# Mutations in a nanobody designed against guanylate kinase

The target was guanylate kinase from Bacillota.

Target sequence: MKNKGLLIVLSGPSGVGKGTICEKLVGARDDISVSVSVTTRKPRVIDKEGVTYFFRSRSEFEEMIKANKFLEWAEYSGNYYGTPVELIDEKLERGEDVILEIEVQGALKVLGKRKDALSVFVAPPDEEALYARLRNRGTETEEQIEKRIKAAEEELKHKNKYDYIVVNDVLEDAVVEIERIIKNEKEKDAK

Starting nanobody, numbered sequentially along the chain: EVQLVESGGGLVQAGGSLRLFCAASGFLVSDYLTAWLRQAPGKRREWVALIWEDGTTNYAKSVKDRFTISRDNAKNTVSLQMNSLKPEDTAIYFCAKFEKIGGRSGSSWGQGTQVTVSS

Computed backbone of the complex, before any changes:
């Protein structure tokens, strides 16, 4: 009989490499996954139902809200995004670890609701280098750059609310550090 | 001085088997997480298999049930048995050692050994 899987909330500022870290975490073993969100935006050519997102109409999404189907949800640029709770709990009960790769606002909502969640904030090795990268994207107005810098600053203000902060300098080292955190937390539960 | 030296690579036909060896010096393989990773031409380096200090193992989905990581503490080696090889397994295979919890993040890597699987 397997112990329950861990719910892992993973956050960090845009540009820090959260997506790549998630890809490597799920690539290292077969008993961990990233939660697939539900969205009302239209699928693009690269999207696949149940893989990139669960695609639903706005009315379907609103029905799911009323039925308490989401652990958290938010509106982004005219579209809803939500984390379906039932599938997550099914995976956790089977002993599968589940990563929620979500923005800080959604993450703080989850941490207030789920005391069983393990939280990890991914930080850059140098905050000023992150800001410089955001300034140098090359296609944006000064106003757009300032908005992204301000958003990154705001996200970084919340890092100390997380159980762990992991610096992403060398990708494989960051991934191993997260895997060790997970393994340690599971060993605490088994003793 | 920490050193990892991979060997056992070569050319093999699809469906065949190959065994890789990683000879370690400067540390005990039983004291650290060690891993095999691989990098195919034009691709990012990816995990293949891990063996933890306590002996538990993890495998990438693409190799699970075909590959087996093991270690020989007396010879201070980590090995990778590769069965049912596919052309998609063609890559340079690296052995790596990772630091313990509570220390600084860090890794040590070998130079790699080429595995080529012909169709």
């Amino acid at each position: 009989m397997k112990n329950k899987g861990l719910l892992i909330v993973l956050s960090g500022p845009s540009g820090v490499g959260k997506g790549t870290i998630c890809e490597k975490l799920v690539g290292a073993r077969d008993d961990i996954s990233v939660s697939v969100s539900v969205t009302t935006r239209k699928p693009r050519v690269i999207d696949k139902e149940g893989v990139t997102y669960f695609f639903r109409s706005r009315s379907e999404f609103e029905e799911m809200i009323k039925a308490n189907k989401f652990l958290e949800w938010a509106e982004y640029s005219g579209n809803y995004y939500g984390t379906p709770v039932e599938l997550i709990d099914e995976k956790l009960e089977r002993g599968e670890d589940v990563i929620l790769e979500i923005e800080v606002q959604g993450a703080l909502k989850v941490l207030g609701k789920r005391k069983d969640a393990l939280s990890v904030f991914v930080a850059p090795p140098d905050e000023e280098a992150l800001y410089a990268r955001l300034r140098n994207r090359g296609t944006e107005t000064e106003e757009q750059i300032e908005k992204r810098i301000k958003a990154a600053e705001e996200e970084l203000k919340h890092k100390n609310k997380y159980d762990y902060i992991v610096v992403n300098d060398v990708l494989e080292d960051a991934v191993v550090e997260i895997e060790r955190i997970i393994k340690n937390e599971k060993e605490k539960d088994a003793k | 001085e920490v050193q990892l030296v991979e060997s056992g690579g070569g050319l093999v036909q699809a469906g065949g088997s190959l065994r890789l060896f990683c000879a370690a010096s400067g540390f005990l393989v039983s004291d650290y997480l060690t891993a095999w990773l691989r990098q195919a031409p034009g691709k990012r380096r990816e995990w293949v298999a891990l063996i933890w200090e306590d002996g538990t193992t993890n495998y990438a989905k693409s190799v699970k049930d075909r590959f087996t990581i093991s270690r020989d503490n007396a010879k201070n080696t980590v090995s990778l048995q590769m069965n049912s090889l596919k052309p998609e397994d063609t890559a340079i295979y690296f052995c790596a050692k990772f630091e313990k919890i509570g220390g600084r993040s860090g890794s040590s890597w070998g130079q790699g050994t080429q595995v080529t699987v012909s169709s």

All structures and binding effects described here were computed by a prediction model, not measured at the bench.

## Step 1: S105Y

S105Y, in CDR3, made the nanobody a much poorer predicted binder. The serine had rested against target D173, whereas the tyrosine variant could not be placed reliably on the target. A ring may have been too bulky here.

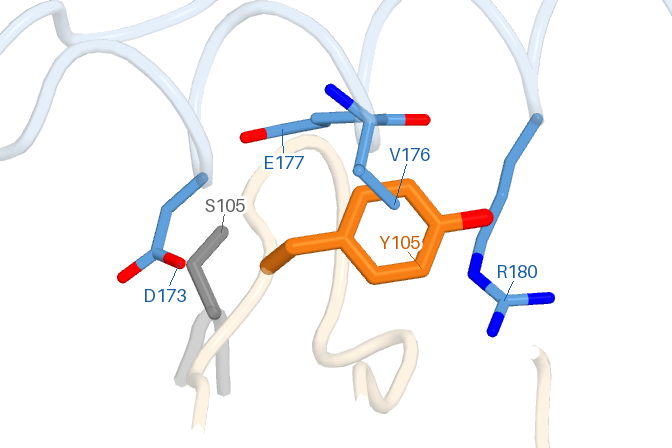
S105Y laid onto the parent pose, with the old side chain gray, the new one orange, and target D173, V176, E177 and R180 blue. Dashes in these pictures mark polar contacts in a single prediction; only those that persist from model to model count as bonds in the text.

## Step 2: S107Y

With S107Y, also in CDR3, predicted affinity fell sharply. S107 had formed a hydrogen bond to target D173, and the variant's binding mode was uncertain. Tyrosine also has a hydroxyl, but probably held it too far from the backbone to replace the serine's.

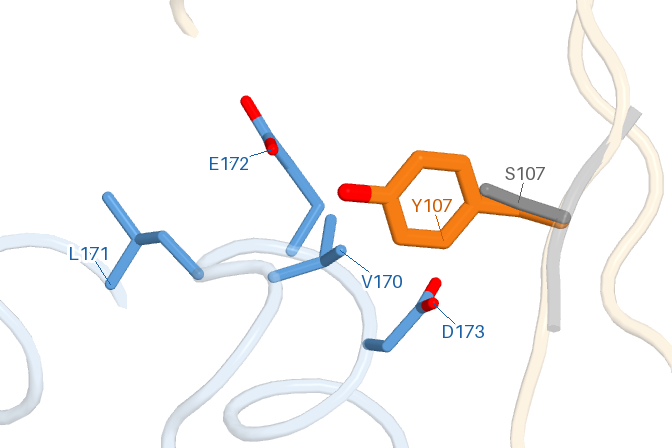
S107Y overlaid on the parent pose, near target V170, E172 and D173.

## Step 3: S105Y and G106K

The CDR3 pair S105Y and G106K was predicted to bind far more weakly. S105 had lain against target D173, which G106 only grazed, and no dependable complex emerged after the change. Since S105Y was damaging alone, the result said little about the lysine.

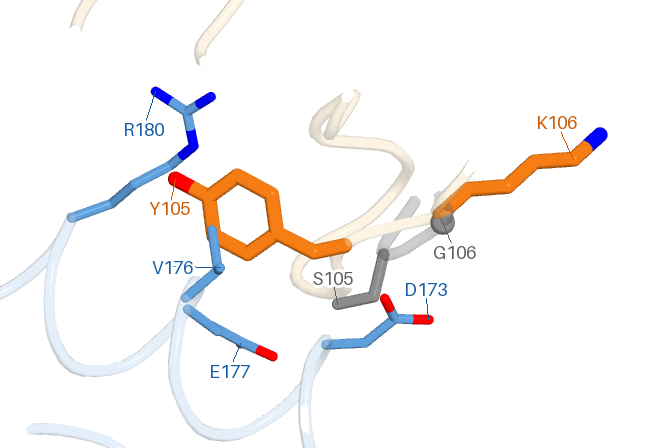
S105Y and G106K on the parent pose, with target D173, V176, E177 and R180.

## Step 4: K100E

Reversing a CDR3 charge with K100E was expected to hurt badly. K100 had only brushed target R180, and the variant had no trustworthy placement. That slight contact did not explain the loss, since glutamate should complement arginine. Repulsion from nearby target E177 was one possibility.

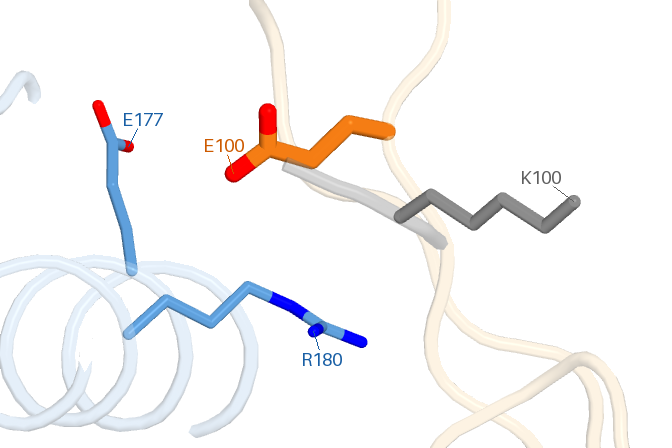
K100E superimposed on the parent pose, beside target E177 and R180.

## Step 5: G106K

Predicted affinity rose greatly with G106K alone. Like the glycine, the lysine made only marginal contact with target D173. Elsewhere in CDR3, R104 came to rest on target V167, while E99 lost its backbone hydrogen bond to target R180.

Replacing a flexible glycine may have reshaped the loop, and a positive charge may have suited this acidic patch. The result also pointed to the tyrosine as the liability in step 3. G106K became part of the parent sequence.

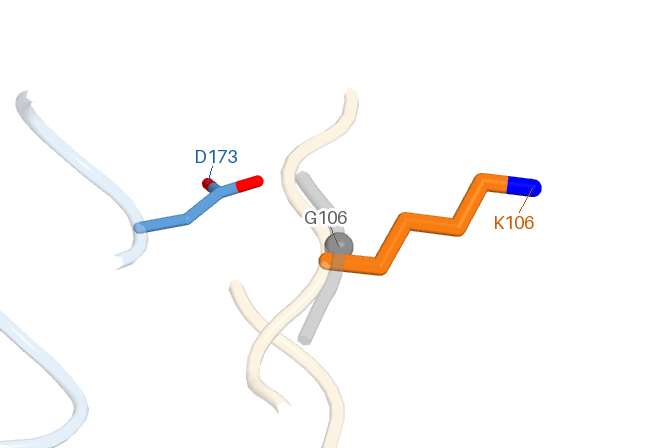
G106K beside target D173.

## Step 6: S105H and K106H

Two histidines, S105H and K106H, gave a far poorer predicted binder. In the parent, S105 sat against target D173 and K106 skimmed it, but the variant's contacts could not be assigned. Either adding a ring at 105 or removing the favorable lysine could have been responsible.

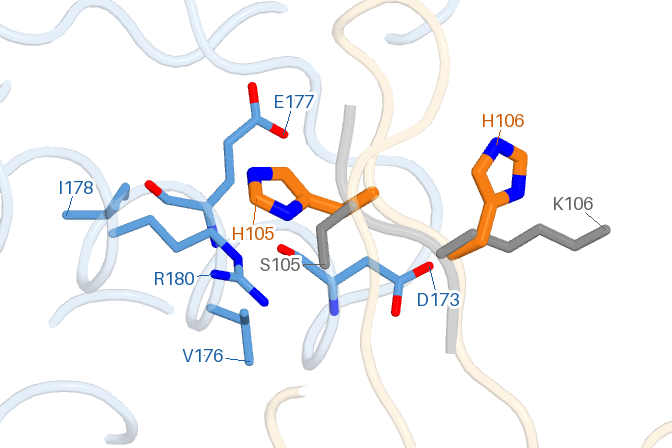
S105H and K106H laid onto the parent pose, near target D173, V176, E177 and R180.

## Step 7: L33F and R104Q

Combining L33F in CDR1 with R104Q in CDR3 made predicted affinity fall steeply. L33 had lightly touched target V176 and R180, and R104 had leaned on target V167. The variant found no convincing fit. Phenylalanine might have crowded the target helix, or the shorter, neutral glutamine might have loosened CDR3, but neither was tried alone.

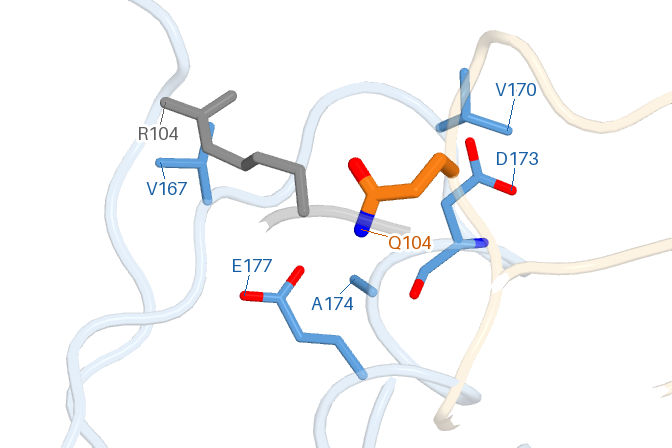
R104Q on the parent pose, with target V167, V170, D173 and E177.

## Step 8: F98L

The CDR3 variant F98L was predicted to bind much worse. F98 had packed against target E172 and V176, with a backbone hydrogen bond to R180, and leucine left the complex poorly defined. Although hydrophobic, it probably could not cover the helix as the broad ring had.

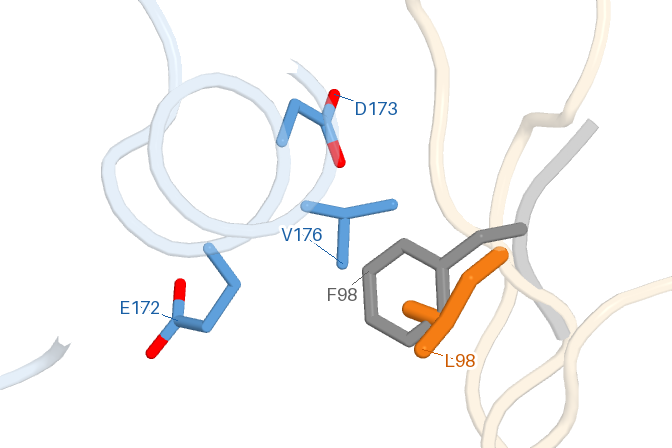
F98L overlaid on the parent pose, facing target E172, D173 and V176.

## Step 9: N58Y and S107R

Together, N58Y in CDR2 and S107R in CDR3 were expected to hurt severely. N58 had contacted target R29, while S107 held target D173 through backbone and side-chain hydrogen bonds. Arginine could in principle pair with aspartate, yet no reliable arrangement appeared. Either replacement may have been too large.

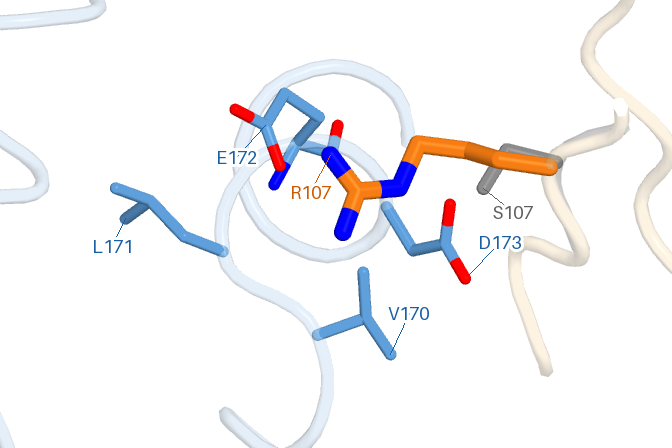
S107R on the parent pose, near target V170, E172 and D173.

## Step 10: I101V

I101V in CDR3 left predicted affinity about the same. Neither the parent's isoleucine nor the valine touched the target consistently, which probably explained the tolerance. Binder S105 gained a contact with target V176 without evident benefit, and the mutation was not kept.

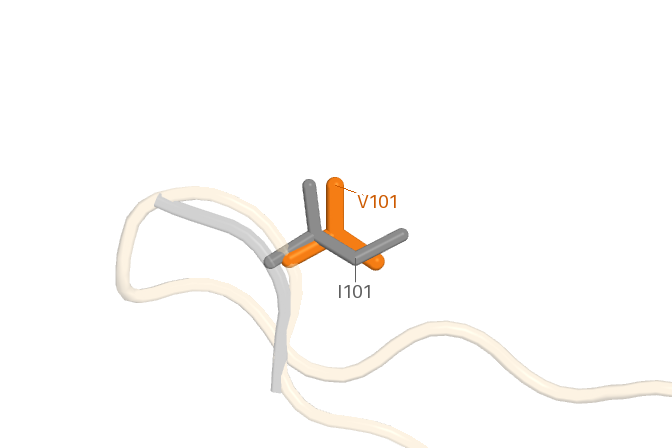
I101V, with no target residue close enough to be drawn.

## Step 11: S105D

With S105D, the nanobody was predicted to bind far more weakly. Serine had fitted against target D173, but the aspartate variant could not be positioned with confidence. Like charges may have repelled. Because neutral tyrosine also fared badly, size probably mattered here too.

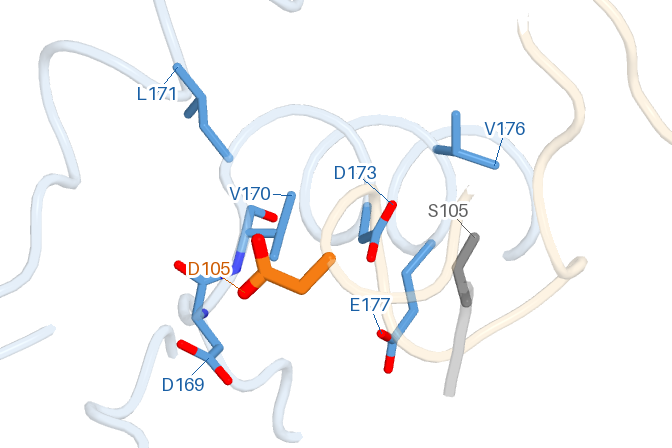
S105D laid onto the parent pose, with target D169, D173, V176 and E177.

## Step 12: L28T and L33V

The CDR1 mutations L28T and L33V produced a better predicted binder. Position 28 had no lasting target contact before or after, and V33 grazed target V176 and R180 as leucine had. Binder F98 gained packing against target D173 and lost its backbone hydrogen bond to R180.

The smaller valine may have let F98 settle differently, but neither mutation could be credited separately. Both joined G106K in the parent sequence.

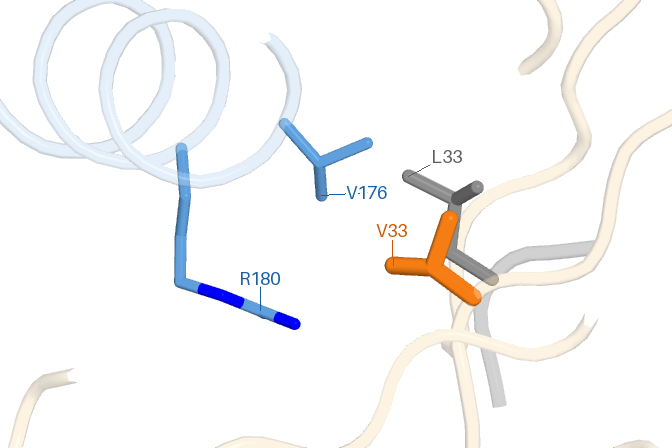
L33V beside target V176 and R180.

## Step 13: V33Y and S107Y

Predicted affinity fell a long way with V33Y and S107Y. V33 had just reached target V176 and R180, and S107 had hydrogen-bonded to D173. The new interface was unresolved. S107Y had already been harmful alone and might have accounted for the loss, leaving the effect of V33Y unknown.

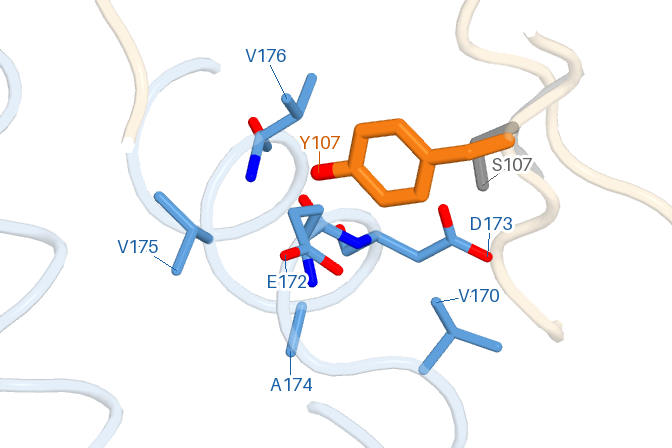
S107Y superimposed on the parent pose, near target E172, D173 and V176.

## Step 14: N58Q

N58Q in CDR2 yielded a much poorer predicted binder. Asparagine had lain against R29 in a target loop, whereas the glutamine variant lacked a credible binding mode. The same amide sat one methylene farther out, suggesting that side-chain length mattered here.

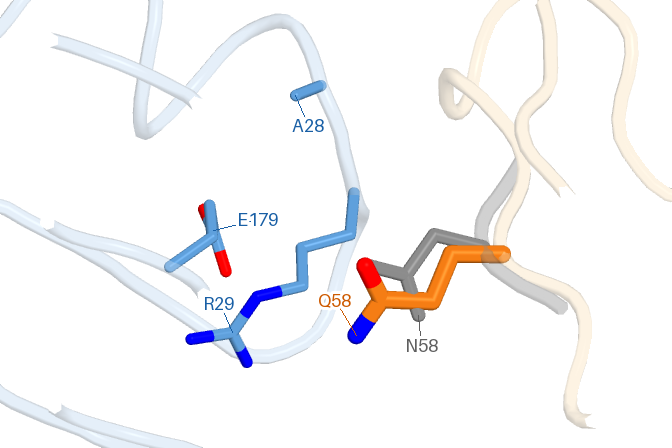
N58Q on the parent pose, with target A28, R29 and E179.

## Step 15: S107K

The S107K variant was predicted to bind far worse. Serine had anchored CDR3 to target D173 through hydrogen bonds, and with lysine the placement became uncertain. As with tyrosine and arginine, the side chain was probably too large, despite its complementary charge.

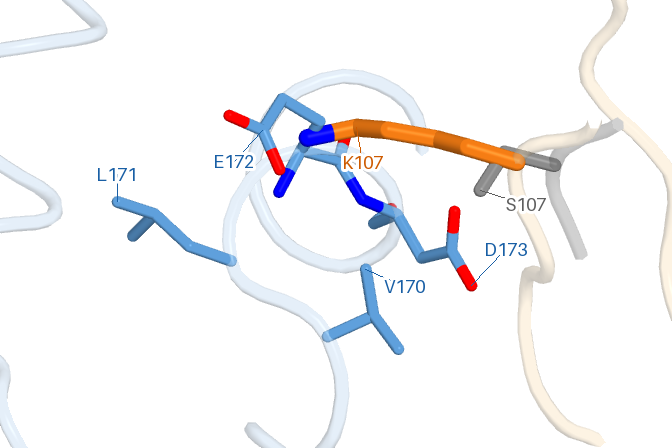
S107K overlaid on the parent pose, near target V170, E172 and D173.

## The final design and the target's preferences

The best design came from step 12 and carried L28T, L33V and G106K. It was predicted to bind far more tightly than the start, with a confidently modelled interface.

Final sequence: EVQLVESGGGLVQAGGSLRLFCAASGFTVSDYVTAWLRQAPGKRREWVALIWEDGTTNYAKSVKDRFTISRDNAKNTVSLQMNSLKPEDTAIYFCAKFEKIGGRSKSSWGQGTQVTVSS

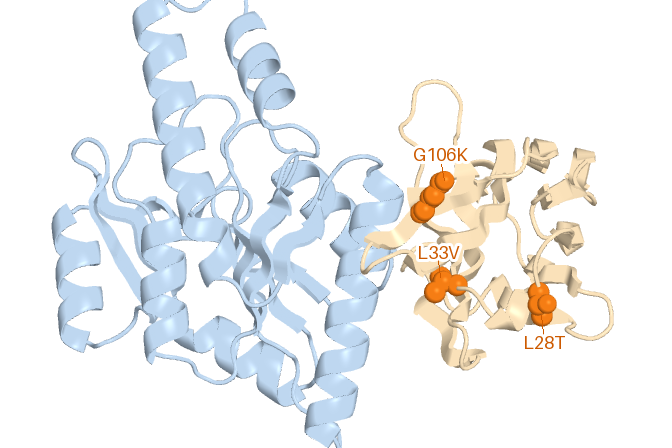
The final complex, with the target pale blue, the binder pale orange, and the side chains changed by L28T, L33V and G106K as orange spheres.

The predictions favored aromatic side chains along the target's last helix: binder W47 against E172, V175 and V176, W52 against E179, R180 and K183, F98 against E172, D173 and V176, and W109 against E172. Of these, only F98 was varied. Salt bridges, also untested, joined binder R44, E53, D54 and K64 to target E23, R180, K183 and D30, respectively.

Around target D173, the predictions favored small, polar serines at binder positions 105 and 107, with lysine between them. They also favored asparagine at 58, lysine at 100, and threonine at 28 paired with valine at 33. They argued against bulk at 105 or 107, acidic residues at 100 or 105, a longer side chain at 58, and loss of the ring at 98.